# Mutating a nanobody against ribosomal protein bS16

The target is small ribosomal subunit protein bS16 from Candidatus Bipolaricaulota.

Target sequence: MAVKIRLKRMGKKRQPSYRIVVVEAASKRDGKTIDEIGHFNPLAEPEEIQLDIEAALEWLRRGAQPTPAARRLLSRMGVMKAFHEERFGRGAPEATAETPQAEEPGEEG

Starting nanobody, numbered sequentially along its chain: QLQLVESGGGLVQAGGSMRLSCAASRNIKFIPIGWHRQAPGKQRELVAKINFRSTDYADSVKGRFTISRDNTKNTVYLQMNSLKVEDTAVYYCAAELGIYEDPYWGQGTQVTVSS

Modelled complex:
């Protein structure tokens, strides 16, 4: 059965945060959670991503398919690059879309 | 906004034991935490690391040091037994925030082992 890595929204209105979870690729949005591998808080400054990187890599090796939102977080943590390198060697181009430059202090100089 | 505060260092005789604490200001359940040390005149080196699922140790401390985590207190511990003079160093905890990013460092705690 195929599995996906996705974001699962937590709790409070106006204070969104997300779990980064692995679920069965079911038709339902609330499919059973197989694993929890991280947390994402978009309201933190800077945005907070926590990720069990070794688990994320292992799920990717097992064929887990990240949703676009999860993939962006995995890429920001370096996971997608590391996964690509272990399959195709250092220096091979990544297949991911270019990540837009965030409006961070010091980068707009 | 992650902050890491080390505590528990001090003076101890060789053969003794000491426990260091690394208290985080936020939940660190999925963040790999490492203890590093820097002895006078040497480069900073990894001593022990705890991931969500595993631990790892430098060869020089295997069997003597134990890293553990209490997620309810957002705290990582380093239990140091059978201490040697060469364990004397400033000990830092560090959070690994991404594969290709510099770690976030605490301010350090001095451990001095006297003979």
């Amino acid at each position: 059965m195929a599995v996906k890595i996705r974001l699962k929204r937590m709790g409070k209105k106006r204070q969104p945060s997300y779990r980064i979870v692995v679920v069965e690729a079911a038709s339902k949005r609330d499919g059973k959670t197989i694993d929890e591998i991280g947390h994402f808080n978009p309201l933190a400054e800077p945005e907070e991503i926590q990720l069990d990187i070794e688990a994320a890599l292992e799920w990717l090796r097992r064929g887990a398919q990240p949703t676009p939102a999860a993939r962006r977080l995995l890429s920001r943590m370096g996971v997608m690059k590391a996964f690509h390198e272990e399959r195709f060697g250092r220096g091979a181009p990544e297949a991911t879309a270019e990540t837009p430059q965030a409006e961070e202090p010091g980068e707009e100089g | 906004q992650l902050q890491l505060v080390e505590s528990g260092g001090g003076l101890v005789q060789a053969g003794g034991s000491m426990r260091l604490s690394c208290a985080a200001s936020r939940n660190i359940k999925f963040i790999p935490i490492g203890w590093h040390r820097q002895a006078p005149g040497k480069q900073r080196e990894l001593v022990a690391k705890i991931n969500f699922r595993s631990t790892d140790y430098a060869d020089s401390v295997k069997g003597r040091f134990t890293i553990s985590r209490d997620n309810t207190k957002n705290t990582v511990y380093l239990q140091m037994n059978s201490l040697k003079v060469e364990d004397t160093a400033v000990y830092y905890c560090a959070a690994e925030l991404g594969i290709y990013e510099d770690p976030y460092w605490g301010q350090g705690t001095q451990v001095t082992v006297s003979s």

Nothing here comes from measurement; every structure and outcome is a computed prediction.

## Candidate 1: G98I

Which word fits the G98I variant's predicted binding: stronger or weaker?

Result: Neither; about equal. Gly98, in the binder's CDR3 loop, only grazes target Ile53 and Met77. Isoleucine rests against Met77, but the added hydrophobic contact brings no clear benefit. The starting design remains the incumbent, the best so far.

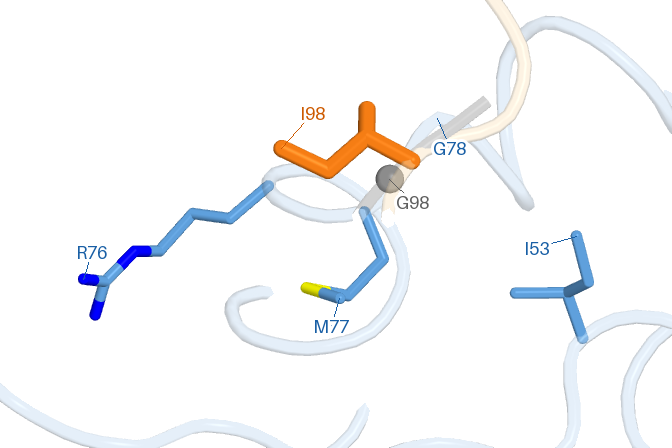
G98I near target Ile53, Arg76, Met77 and Gly78, with the old side chain gray, the new one orange and target residues blue. Only one of the repeated predictions is pictured each time, with dashes for its possible hydrogen bonds; the description keeps to bonds found in a majority of the models.

## Candidate 2: L97G

Up, down or flat: where does modelled binding go after L97G?

Result: Up. Binder Leu97 in CDR3 hardly reaches target Met77, and glycine only brushes Ile53 and Met77. These contacts do not explain the gain, though glycine's flexibility may help the loop settle. L97G is carried forward.

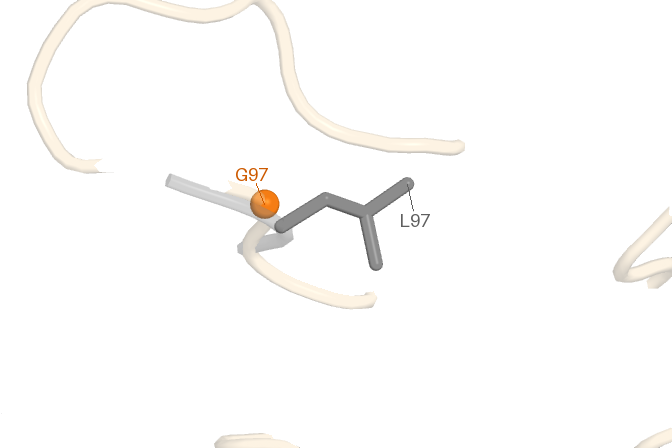
L97G, with no target residue near enough to be drawn.

## Candidate 3: R53K

Is R53K a good idea or a bad idea for binding?

Result: A bad idea; predicted binding drops. Binder Arg53 in CDR2 forms salt bridges with target Asp35 and Asp52 and a hydrogen bond to the Glu36 backbone. The lysine variant cannot be placed reliably, so its contacts are unknown. Lysine keeps the charge, suggesting that arginine's broad, hydrogen-bonding guanidinium group matters here. Arg53 stays.

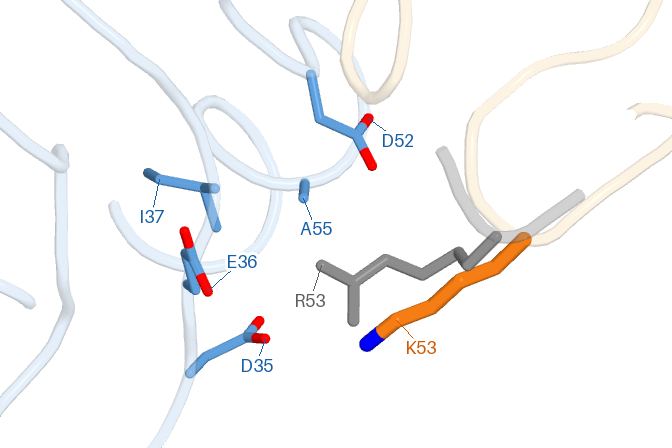
R53K beside target Asp35, Glu36 and Asp52.

## Candidate 4: Y100G

Does Y100G reduce how well the binder holds onto the target?

Result: Yes, the predicted hold is reduced. Binder Tyr100 in CDR3 lies against target Gly78 and Lys81 and hydrogen-bonds to Glu85. Glycine, lacking a side chain, makes no lasting contact, which probably accounts for the drop. Binder Arg26 also stops packing against target Glu48. The incumbent keeps Tyr100.

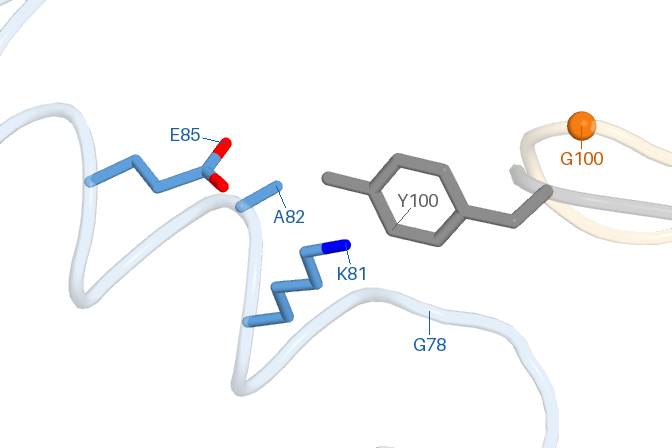
Y100G with target Gly78, Lys81, Ala82 and Glu85.

## Candidate 5: F52R

Stronger or weaker: which describes the F52R variant's computed binding?

Result: Stronger. Binder Phe52 in CDR2 only skims target Glu36 and Asp52. Arginine forms salt bridges with Asp35 and Asp52, packs against the latter and hydrogen-bonds to the Glu36 backbone. A cation seems to suit this acidic patch better than a nonpolar ring.

There is a trade: binder Arg53 gives up its bonds to target Glu36 and Asp52, and binder Phe30 loses its backbone hydrogen bond to target Gln50. F52R joins L97G in the incumbent.

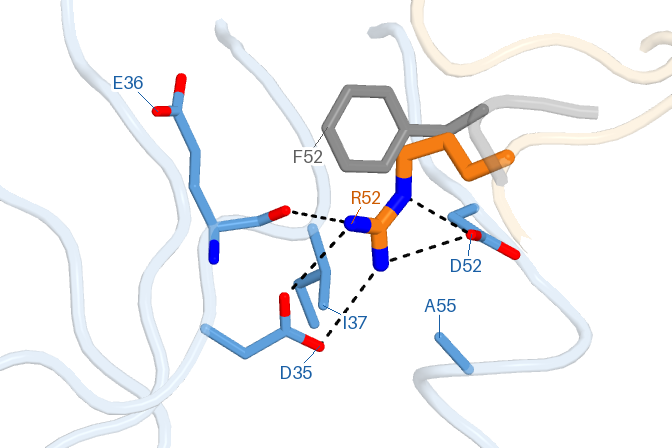
F52R beside target Asp35, Glu36 and Asp52.

## Candidate 6: Y100F

After Y100F, is predicted binding up, down or flat?

Result: Down. Either ring at binder position 100 sits against target Gly78 and Lys81, so these contacts leave the loss unexplained. Phenylalanine lacks only the hydroxyl, and tyrosine hydrogen-bonds to target Glu85 in earlier models, though not in this comparison. The hydroxyl may therefore matter. Tyr100 stays.

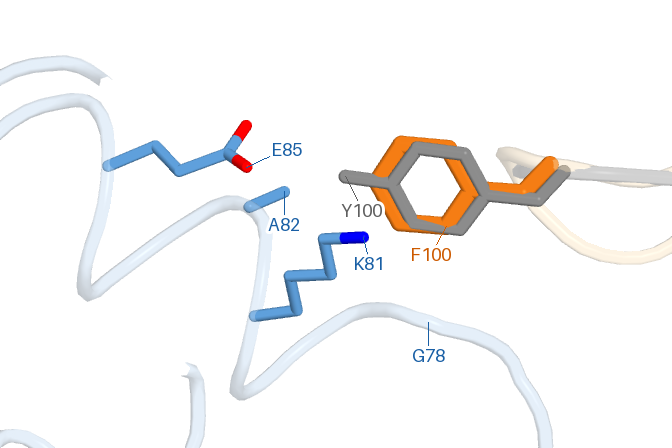
Y100F with target Gly78, Lys81, Ala82 and Glu85.

## Candidate 7: G98P

How about G98P: good idea or bad idea for binding?

Result: Neither, really; predicted binding holds steady. Proline at binder position 98 leans on target Met77, where glycine only grazes Ile53 and Met77. The loop apparently tolerates a stiffer backbone without profiting from it. The incumbent is unchanged.

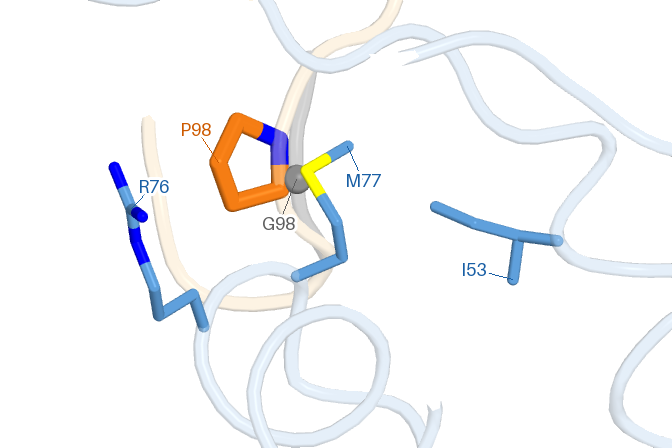
G98P near target Ile53, Arg76 and Met77.

## Candidate 8: R26Y

Does R26Y loosen the binder's hold on the target?

Result: No, the modelled hold is about the same. Binder Arg26 in CDR1 forms a salt bridge with target Glu48, while tyrosine packs against that residue. Either the charge pair contributes little or the packing makes up for it. Arg26 is retained.

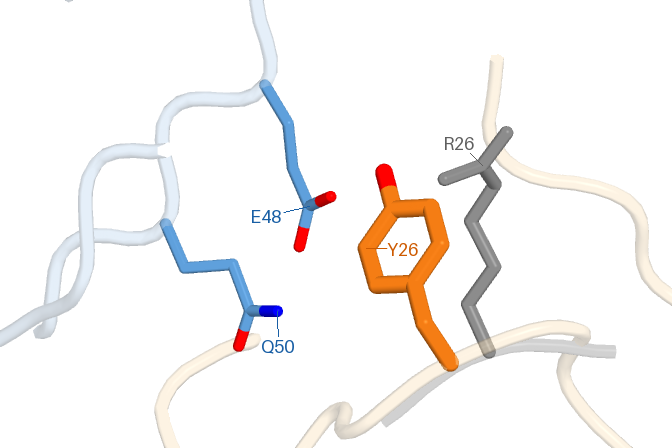
R26Y with target Glu48 and Gln50.

## Candidate 9: P32K

Which word suits the P32K variant's expected binding: stronger or weaker?

Result: Stronger. Binder Pro32 in CDR1 has no persistent contact with the target. Lysine's long, positive side chain reaches Glu54 on a target helix and forms a salt bridge, and binder Glu96 gains packing against target Ile53. The new charge pair is the likely cause, although removing proline could also help the loop adjust. P32K is carried forward with L97G and F52R.

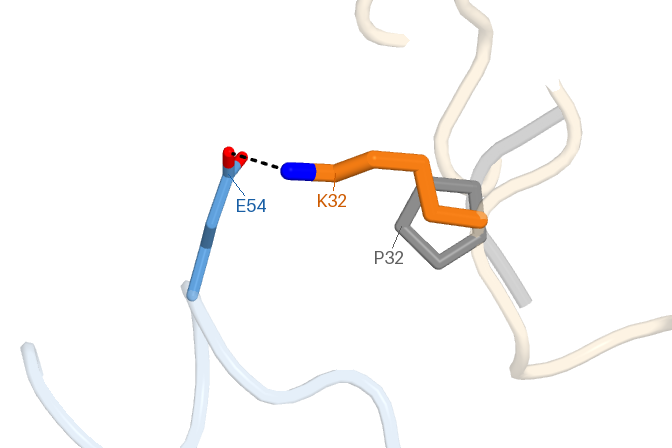
P32K beside target Glu54.

## Candidate 10: F30W

Up, down or flat: predicted binding after F30W?

Result: Flat. Binder Phe30 in CDR1 nestles among target Arg19, Glu36, Ile37, Gly38, His39, Gln50 and Leu51, all on strands, and its backbone hydrogen-bonds to that of Asp52. Tryptophan keeps nearly all of this, exchanging packing on Glu36 for a hydrogen bond to its backbone. The larger ring fits without evident advantage, so Phe30 stays.

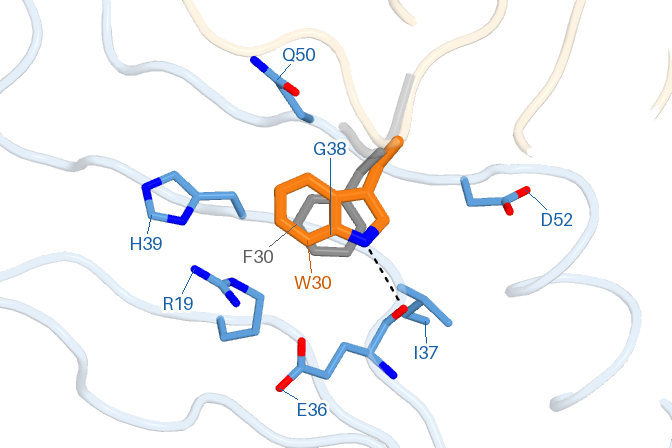
F30W among target Arg19, Glu36, Ile37, Gly38, His39, Gln50 and Asp52.

## Candidate 11: G98I

On the present incumbent, is G98I a good idea or a bad idea for binding?

Result: A bad idea; predicted binding drops sharply. Binder Gly98 brushes target Ile53 and Met77, whereas isoleucine brushes Ile49 and Met77, and the surrounding contacts shift. Binder Glu96 and Ile99 leave target Ile53, and Ile99 loses its backbone hydrogen bond with target Met77. Instead, Ile99 meets target Ile49, and binder Gly97 bonds backbone to backbone with target Leu51.

The same mutation is neutral in the starting design. Alongside L97G, F52R and P32K it appears to displace CDR3, though which of these makes the difference is unclear. Gly98 stays.

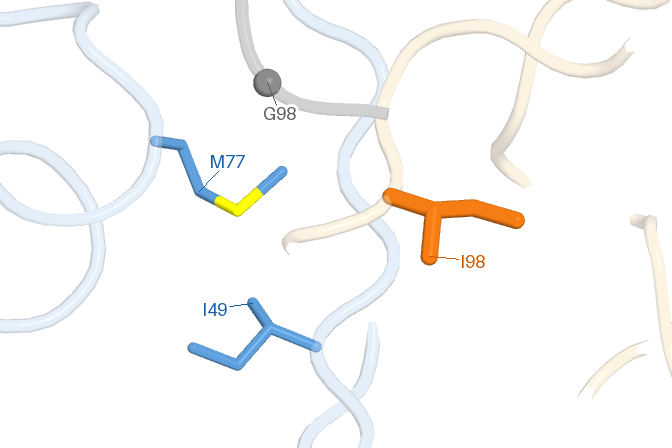
G98I near target Ile49 and Met77, with the old binder laid onto the new pose.

## Candidate 12: F30Q

Does F30Q reduce the binder's grip on the target?

Result: Yes, the predicted grip is greatly reduced. Glutamine at binder position 30 keeps the backbone bond with target Asp52, touches Ile37 and Gly38, and hydrogen-bonds to Glu36. It loses phenylalanine's packing against Arg19, His39, Gln50 and Leu51. A polar amide is probably a poor substitute for a hydrophobic group on this surface. The incumbent keeps Phe30.

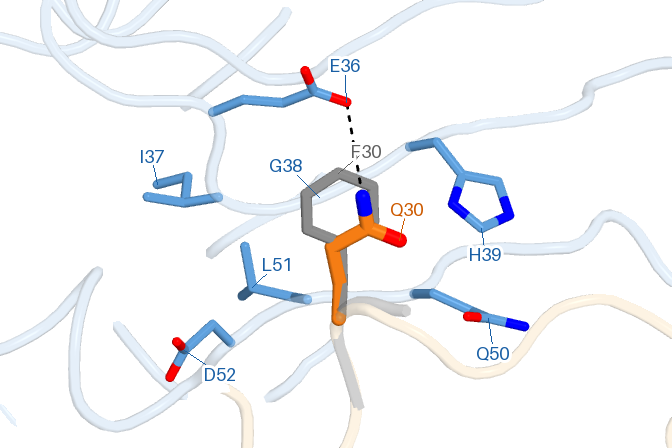
F30Q among target Glu36, Ile37, Gly38, Gln50, Leu51 and Asp52.

## Candidate 13: N27Y

Is the N27Y variant's modelled binding stronger or weaker?

Result: Neither; about equal. Binder position 27 in CDR1 hydrogen-bonds to target Gln50 through its backbone, whether it carries asparagine or tyrosine. That may be why the side chain makes little difference. Asn27 remains.

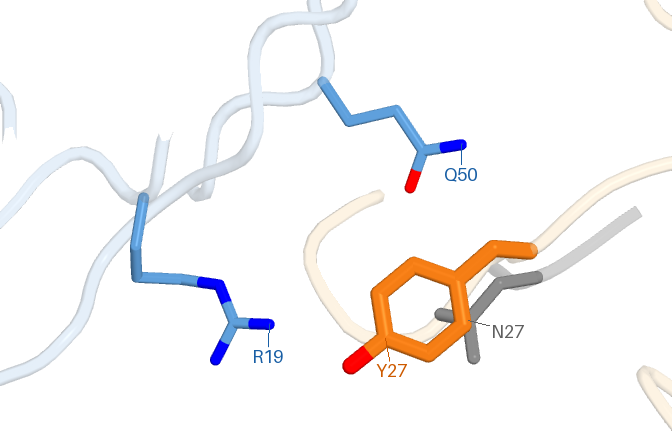
N27Y with target Arg19 and Gln50.

## Candidate 14: I31V

Does I31V send computed binding up or down, or leave it flat?

Result: Flat. Binder Ile31 in CDR1 rests on target Gln50, and so does valine, which is similarly branched but a carbon smaller. That carbon seems dispensable. The incumbent keeps Ile31.

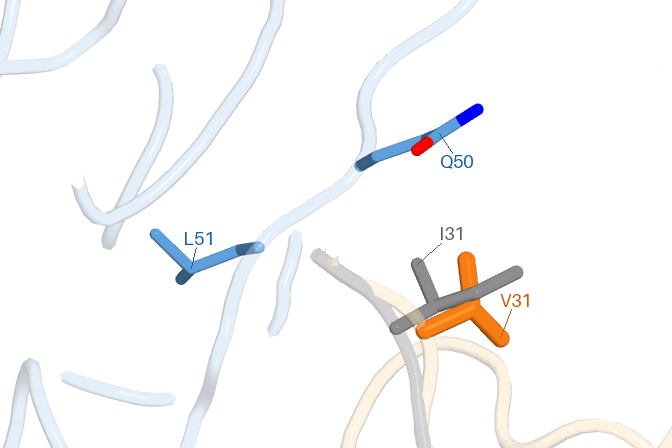
I31V beside target Gln50 and Leu51.

## Candidate 15: N51R

Good idea or bad idea for binding: N51R?

Result: Neither, really; expected affinity holds steady. Binder Asn51 in CDR2 makes only glancing contact with target Glu54, while arginine packs against it and forms a salt bridge. Binder Lys32 already pairs with that glutamate, so another cation may have little to add. N51R is not kept.

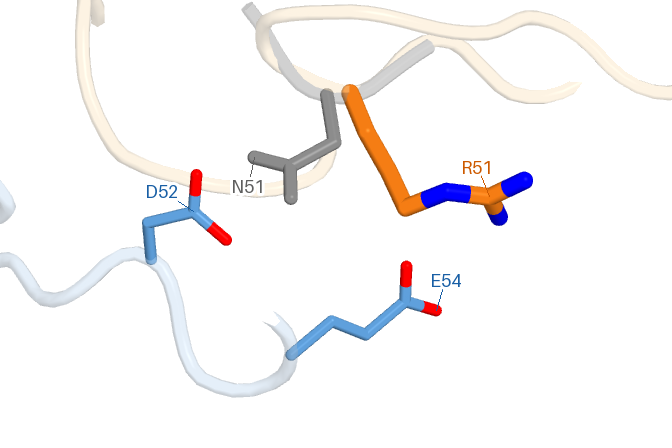
N51R near target Asp52 and Glu54.

## Candidate 16: F30Y

Does F30Y weaken the binder's hold?

Result: No, the predicted hold is essentially unaffected. Tyrosine at binder position 30 preserves the backbone bond with target Asp52 and all of phenylalanine's packing except that on Arg19. The ring apparently does the same job with a hydroxyl attached. Phe30 stays.

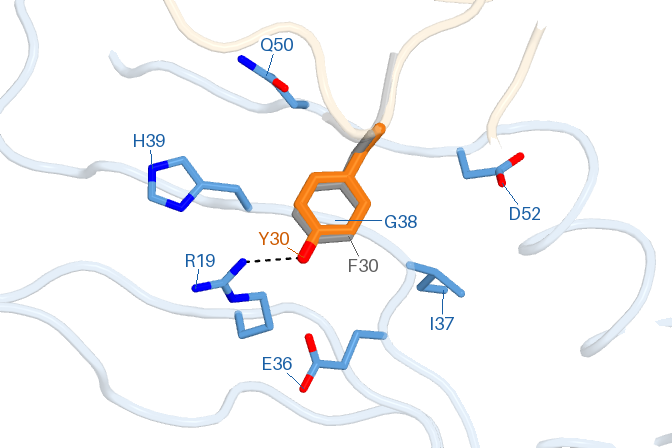
F30Y among target Arg19, Glu36, Ile37, Gly38, His39, Gln50 and Asp52.

## Candidate 17: G97Y

Which word fits the G97Y variant's predicted binding: stronger or weaker?

Result: Neither; about equal. Binder Gly97 skims target Ile53 and Met77, while tyrosine lies against Gln50. Binder Phe30 regains its backbone bond to target Gln50, but binder Phe30, Glu96 and Ile99 lose packing on target His39, Ile53 and Val79, respectively. Gains and losses may cancel. Since a large residue is tolerated, small size alone cannot explain the benefit of L97G. Gly97 remains.

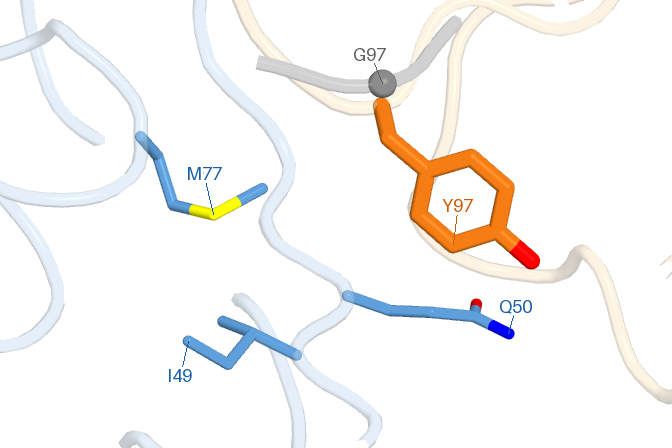
G97Y near target Ile49, Gln50 and Met77.

## Candidate 18: F30V

Up, down or flat: modelled binding after F30V?

Result: Flat. Valine at binder position 30 still packs against target Ile37, Gly38, Gln50 and Leu51, but loses Arg19, Glu36, His39 and the backbone bond with Asp52. Valine and all the aromatic residues reach Gln50 and Leu51, whereas glutamine does not. This suggests that hydrophobic packing there matters more than having a ring. The incumbent stands.

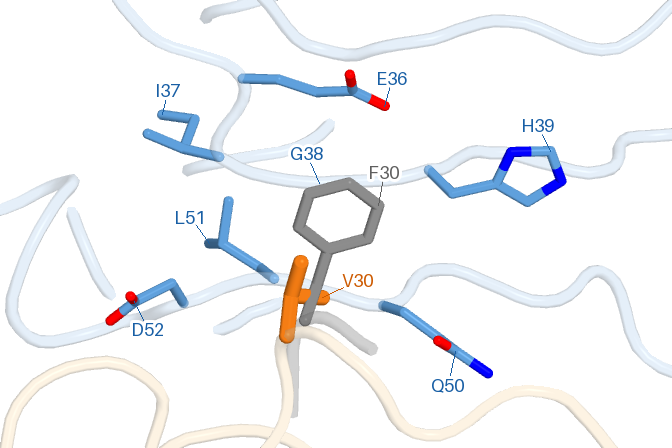
F30V among target Glu36, Ile37, Gly38, Gln50, Leu51 and Asp52.

## The final design and what this target wants

The best design carries P32K, F52R and L97G. It is predicted to bind far better than the starting nanobody, with moderate confidence in the modelled interface.

Final sequence: QLQLVESGGGLVQAGGSMRLSCAASRNIKFIKIGWHRQAPGKQRELVAKINRRSTDYADSVKGRFTISRDNTKNTVYLQMNSLKVEDTAVYYCAAEGGIYEDPYWGQGTQVTVSS

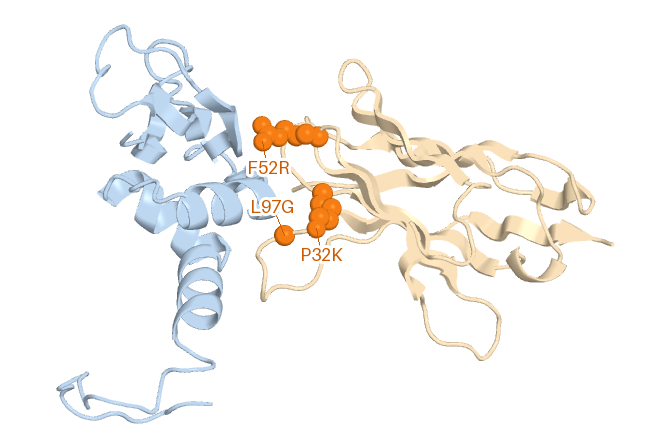
The whole final complex, with the target pale blue, the binder pale orange and the side chains that differ from the start as orange spheres.

The predictions favor positive side chains facing the target's acidic residues: binder Lys32 opposite Glu54, and binder Arg52 opposite Asp35 and Asp52. Arginine is also preferred to lysine at binder position 53, although that comparison precedes F52R. A further cation near target Glu54 adds no clear benefit.

They also favor a hydrophobic or aromatic residue at binder position 30, against the target's strands. In CDR3, Ile99, never itself mutated, sits against target Ile53, Gly78 and Val79 and bonds to the Met77 backbone. Binder position 100 does best with tyrosine, which meets target Gly78, Lys81 and Glu85. Glycine is preferred to leucine at binder position 97, where tyrosine does about as well as glycine. Binder positions 26, 27 and 31 tolerate the substitutions tried.

The changes to avoid in the binder, by these predictions, are glutamine at position 30, loss of the ring or hydroxyl at 100, and isoleucine at 98 once the three retained mutations are in place.